# A minibinder on the helix-and-strand face of an ABM domain

The surface covered by the binder was a largely hydrophobic stretch between a helix and a strand, bordered by polar and acidic side chains. It belonged to an ABM domain-containing protein from Actinomycetota, and the binder was a 91-residue minibinder. Every structure and binding outcome described here was computed, not measured.

Target sequence: MPTVMRMRWSGLTPDQYEEARQIVNWEGDTPNGARFHIAWFEGNDLRVVDLWDSPEDFQAFVNDRLNPGVQQVGIEGEPEVEMSDAHAVFAPAYEGSAA

Starting binder: NNYWFQFRMLITMANFILRSDDVDDKFVDDILAQIAELIRRLRSADDADDPEIQEMLDQLADRYNKLLAYRRRSRRRRRRRRSSRRRSRRR

Here is the predicted structure of the unmutated complex.
Amino acid sequence: MPTVMRMRWSGLTPDQYEEARQIVNWEGDTPNGARFHIAWFEGNDLRVVDLWDSPEDFQAFVNDRLNPGVQQVGIEGEPEVEMSDAHAVFAPAYEGSAA
Amino acid sequence: NNYWFQFRMLITMANFILRSDDVDDKFVDDILAQIAELIRRLRSADDADDPEIQEMLDQLADRYNKLLAYRRRSRRRRRRRRSSRRRSRRR
Repeated sequence: MPTVMRMRWSGLTPDQYEEARQIVNWEGDTPNGARFHIAWFEGNDLRVVDLWDSPEDFQAFVNDRLNPGVQQVGIEGEPEVEMSDAHAVFAPAYEGSAA
Repeated sequence: NNYWFQFRMLITMANFILRSDDVDDKFVDDILAQIAELIRRLRSADDADDPEIQEMLDQLADRYNKLLAYRRRSRRRRRRRRSSRRRSRRR
């Protein structure tokens, strides 16, 4: 079941996000089942919306790669996270990696 | 080390499973195993007696027990469905 993951991380900075992105490298070594990732800042809060092929795929990424990356960067606290079944997915014209 | 991220992820996954009817047994078993491991780590921590760590342990134990009950209900449903199919096929 495709899954929507929503996350809010209070106090996570743009520098910390960039460090995590570099260390975990989800753009260069795309996790199995990852389909969509949007991240933005609202004041001092990071907001994330992801689409995954399954909650199992997301959980595997968290366990194997994201949690170790969070520890390595030294990110403190906990996010607010919500998982939902995707009732419908419409993703027109999604560009792949540039050649 | 920061246990809070892993704690929140496991609680979130447990809550997601508990409101779902169609979760694969392997996924439930994987989450049970990860909760059990975090419990072991928290109990072994130097700060295990801190009120915050005790609260994490309480919530993890609660979700662990609920997931065990969920797994038992899920297995009973599949056994009942298999039994019904066998009786229907024997007509």

Each candidate was made by mutating the best binder so far, called the parent, and was compared with it.

## The polar borders

The first candidate carried Q6L+R8E+F16S, and the bottom line was far poorer predicted binding. No reliable pose emerged. In the parent, binder R8 had formed a salt bridge with target E78, while binder F16 lay against target P55, M83 and S84. Losing either might have mattered.

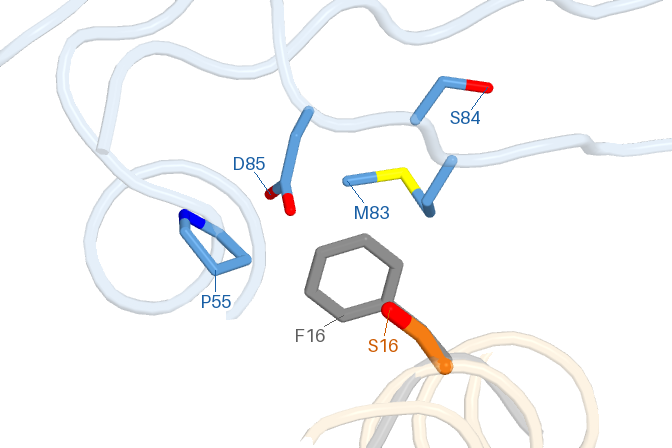
F16S, overlaid on the parent's pose near target P55 and M83, with the old side chain gray, the new one orange and target residues blue. The close-ups each come from a single predicted structure, whose polar contacts are dashed; only those that persist from model to model count as bonds in the text.

With R8E alone, the modelled association was far weaker than the parent's, again without a dependable pose. This charge reversal was therefore sufficient by itself, probably because it replaced attraction to target E78 with repulsion.

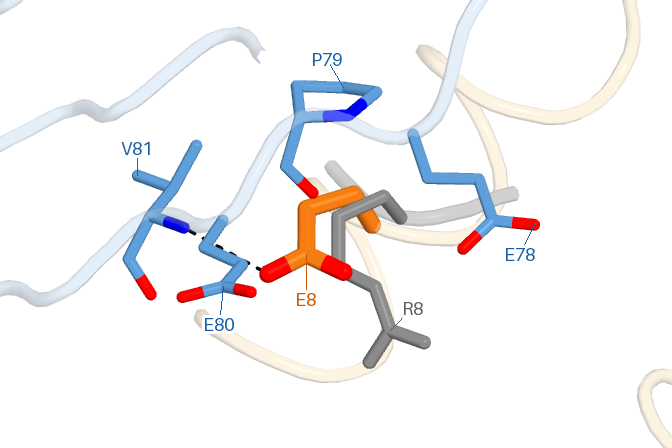
R8E beside target E78 and P79.

Carrying Q34N, the binder was predicted to bind better, and it became the parent. The glutamine had hydrogen-bonded to target Q59 and rested on N63, whereas the shorter asparagine only grazed them. Local contacts thus did not explain the gain. The first helix may have settled differently, since binder Q6, T12 and M13 gained packing on target N67, M83 and V62, respectively, although binder F5 lost V62.

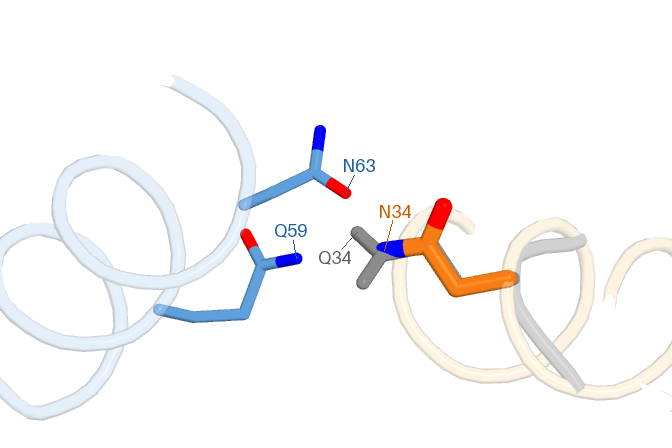
Q34N beside target Q59 and N63.

## The hydrophobic patch around target W9

Incorporating W4Y+F5Q+R8K+F27I was predicted to reduce affinity sharply, and the complex could not be modelled with confidence. Binder F5, in the first helix, had nestled among target W9, L66, N67, V70 and P79. Polar glutamine seemed ill suited to these mostly nonpolar neighbors, though the other mutations could also have contributed.

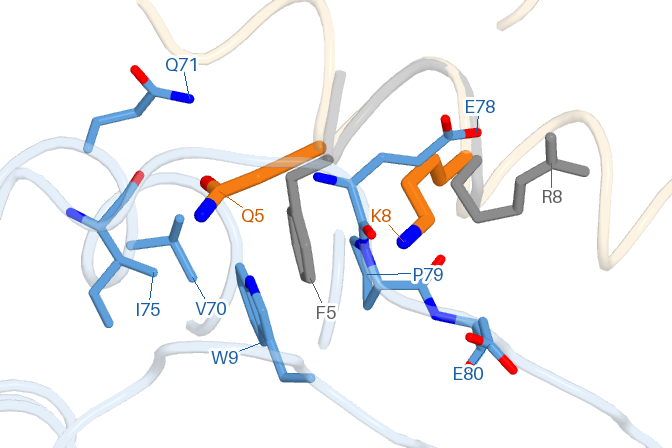
F5Q and R8K, overlaid on the parent's pose near target W9, V70 and E78.

F5I+T12S+F27Y likely made a much looser binder, with no trustworthy pose. Isoleucine kept position 5 hydrophobic but lacked the broad ring. Meanwhile, serine removed a methyl group from binder T12, which had lain along target V81, E82 and M83.

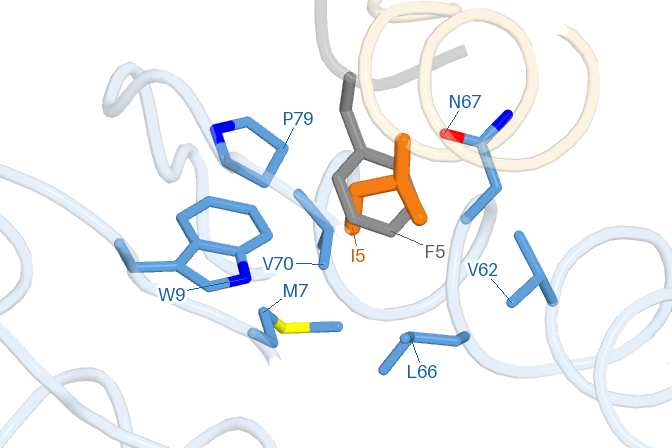
F5I among target W9, L66, V70 and P79.

Relative to the parent, N1H+F5L+R19M+F27V gave a far poorer predicted binder, whose placement was uncertain. Besides F5, it gave up the ring of binder F27, which had covered target P55, E56 and Q59. Methionine also could not reproduce the hydrogen bond from binder R19 to the target M83 backbone.

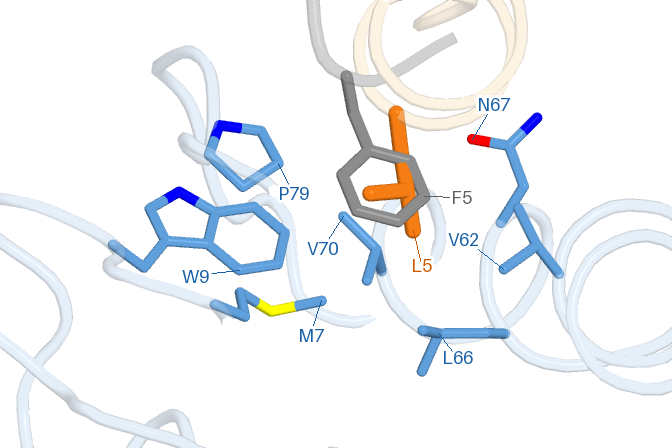
F5L among target W9, V62, L66 and P79.

For W4T+F5M+R8M+T12N, the computed verdict was much poorer binding. No convincing pose was found. Flexible, uncharged methionines replaced both the ring beside target W9 and the charge paired with target E78. These failures suggested that hydrophobicity alone was insufficient at binder position 5, but none tested that position by itself.

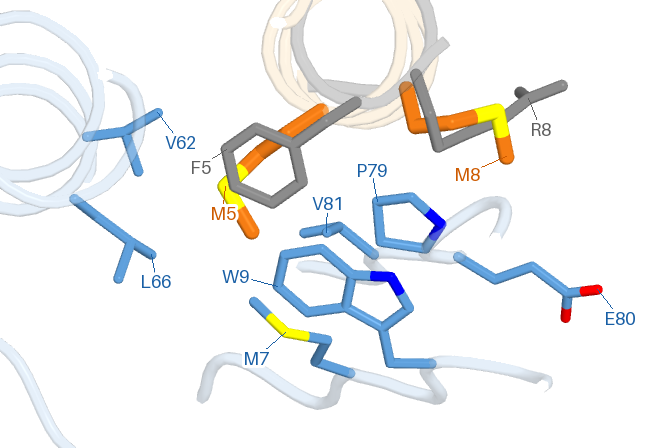
F5M and R8M near target W9, L66, P79 and V81.

## Along the target strand

In the W4G+M9I+D30N candidate, predicted binding was about as strong as in the parent, which was retained. Glycine gave up the packing of binder W4 on target E78, suggesting that this large ring was dispensable. Isoleucine met the same target F58, V62 and V81 as methionine had, and binder position 30 still only brushed target Q59.

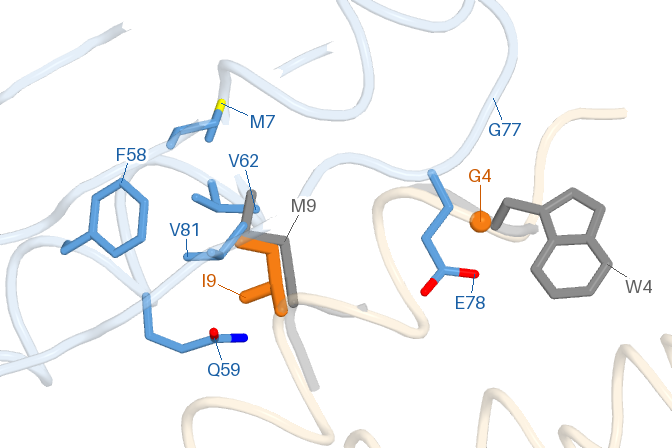
M9I and W4G near target F58, V62, E78 and V81.

With W4H+T12I+F16L, the binder was expected to bind far worse. Histidine still touched target E78, but isoleucine kept only target V81, losing E82 and M83. Leucine kept target P55 and lost the stretch from M83 to D85. Reduced coverage of the strand was a plausible cause.

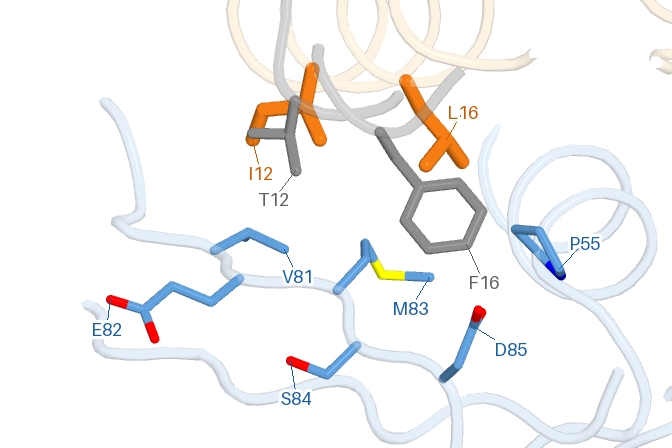
F16L and T12I near target P55, V81 and M83.

Introducing T12M+M13S+F16K+D24S cut predicted affinity severely and left the pose unresolved. Binder M13 had spanned target F58, Q59, V62 and M83, a reach that serine could not match, and lysine put a charge where the F16 ring had packed. Any relief from removing binder D24, close to the similarly charged target E56, was apparently outweighed.

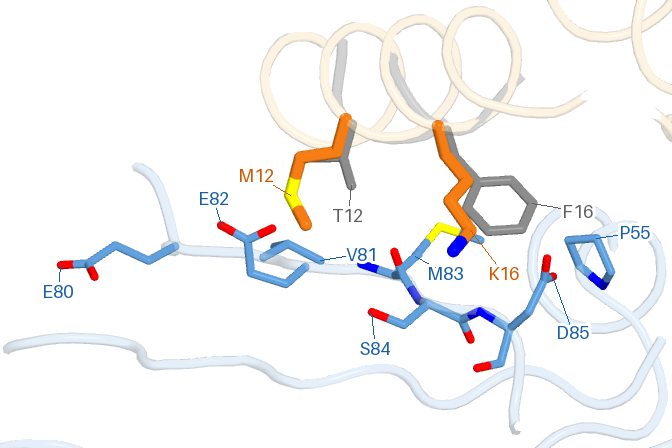
F16K and T12M, overlaid on the parent's pose near target P55, V81 and M83.

## The rim of the interface

W4G+Q6M+E52R likely made the binder tighter, and all were carried forward. Methionine kept the glutamine's contact with target N67 and added V62, a suitable partner for a nonpolar chain. Glycine again barely reached the target, while binder N2 gained packing on target E76. Binder R52 made no consistent contact at this stage, although its charge may have suited the acidic surface.

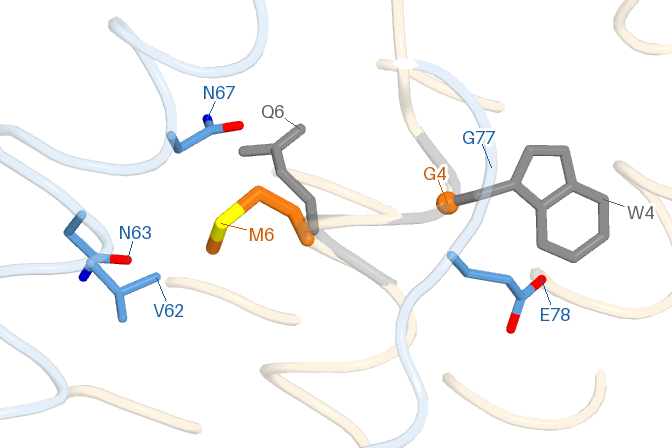
Q6M and W4G near target V62, N67 and E78.

Against that parent, N1S+F16Y+I31T+R85P produced a better predicted binder and was adopted. Tyrosine preserved ring packing on target P55 and M83 while adding a hydrogen bond to target D85. In the second helix, threonine exchanged isoleucine's packing on target Q59 for hydrogen bonding, and binder N34 bonded to Q59 too. Binder positions 1 and 85 made little or no contact. Matching polar groups at the rim plausibly helped.

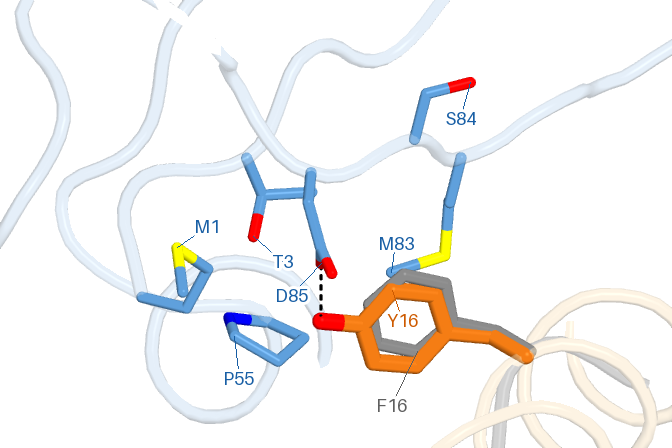
F16Y near target P55, M83 and D85.

The result for M9I+S20H+D24P+R86G was improved predicted binding, making this candidate the parent. Unlike serine, histidine at binder loop position 20 reached target D85, packing against it and forming a hydrogen bond. Proline removed the negative charge beside target E56. Isoleucine kept methionine's partners, and binder position 86 stayed clear of the target. The loop mutations offered the likeliest explanation, though neither was isolated.

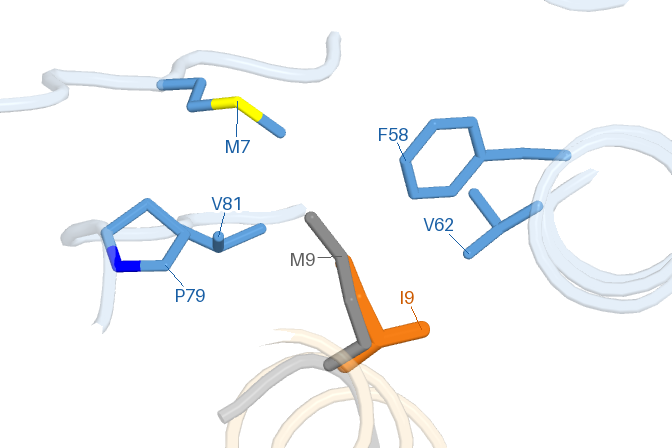
M9I among target F58, V62 and V81.

## The first helix and its neighbors

In the M6R+R8A+N15D+N34Q candidate, the modelled interaction was weaker than in the parent. Alanine touched target P79 but forfeited the E78 salt bridge. Arginine at binder position 6 retained target N67 while losing V62 and N63, and the restored glutamine packed on target Q59 and N63 without asparagine's hydrogen bond. Binder position 15 had no lasting contact either way.

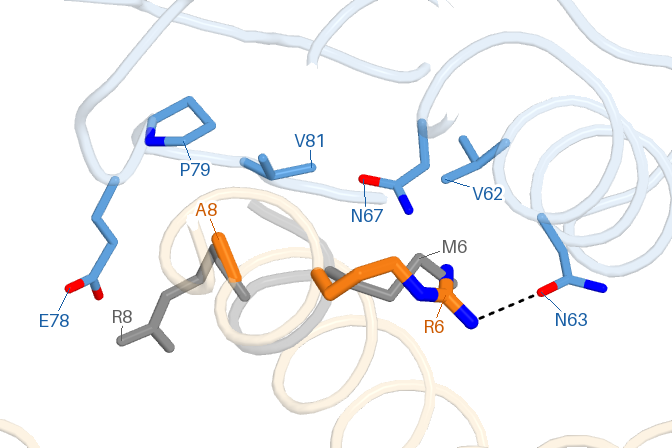
R8A and M6R near target V62, N67, E78 and P79.

Bearing S1K+F5N+R8E+I9F, the binder was predicted to bind far worse. Asparagine hydrogen-bonded to target N67 but lost V62, L66 and V70, and glutamate faced target E78 with a like charge. Binder position 1 lost its faint contact with target Q71, and binder N2 lost hydrogen bonds. Phenylalanine at position 9 reached further, to target M7 and P79, but the added contacts did not rescue the combination.

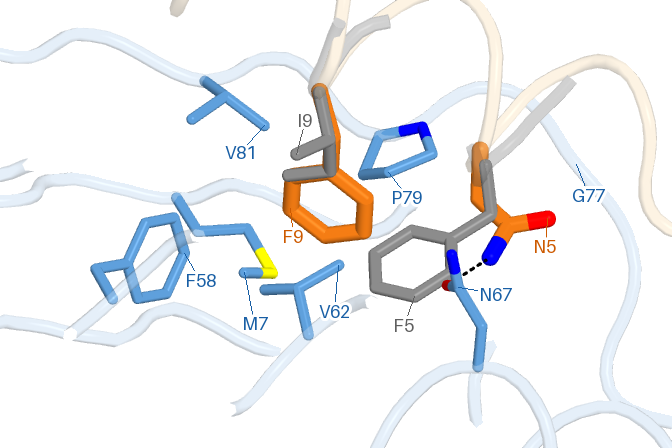
F5N and I9F near target M7, V62, N67 and P79.

Incorporating L10S+T12M+N34Y was expected to lower affinity greatly. Serine lost a marginal contact with target Q59, methionine extended to target E82, and tyrosine traded the Q59 hydrogen bond for packing on target V62 and N63. Binder N2 lost its bonds to target Q71 and I75, so the bulkier residues may have displaced the first helix.

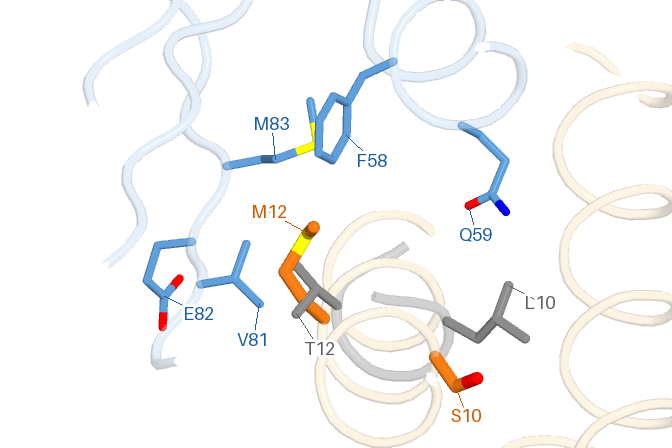
T12M and L10S near target Q59, V81 and M83.

## What this surface favored

The best design overall was the candidate that added M9I+S20H+D24P+R86G. It was predicted to bind far better than the starting binder, with a confidently modelled interface in which binder R52 also formed a salt bridge with target E78.

Final binder: SNYGFMFRILITMANYILRHDDVPDKFVDDTLANIAELIRRLRSADDADDPRIQEMLDQLADRYNKLLAYRRRSRRRRRRRRSSPGRSRRR

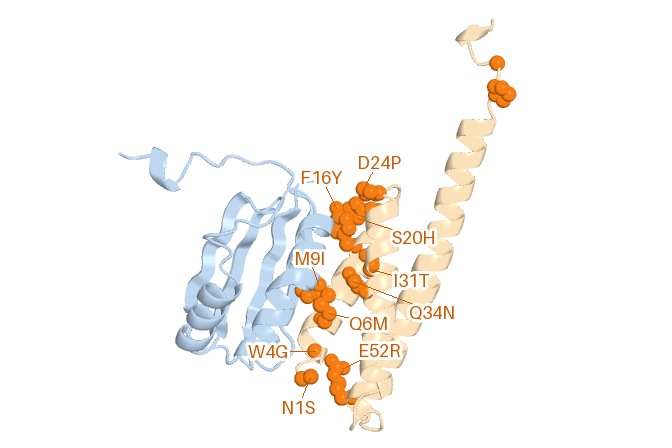
The final complex, with the target pale blue, the binder pale orange and side chains that differ from the start as orange spheres.

The predictions favored a hydrophobic core on the binder's first helix: F5 against target W9, L66 and V70, methionine or isoleucine at position 9 against target F58 and V81, and M6 and M13 alongside. Compact T12 and an aromatic ring at position 16 covered the target strand, whereas position 4 needed no side chain.

Around this core, they favored polar partners: binder R8 for target E78, binder Y16 and H20 for target D85, binder T31 and N34 for target Q59, and binder N2 and R19 for the target backbone. The clearest thing to avoid was a negative charge facing target E78. Replacing binder F5, T12 or F27, or removing the ring at position 16, also accompanied large predicted losses, though always together with other mutations.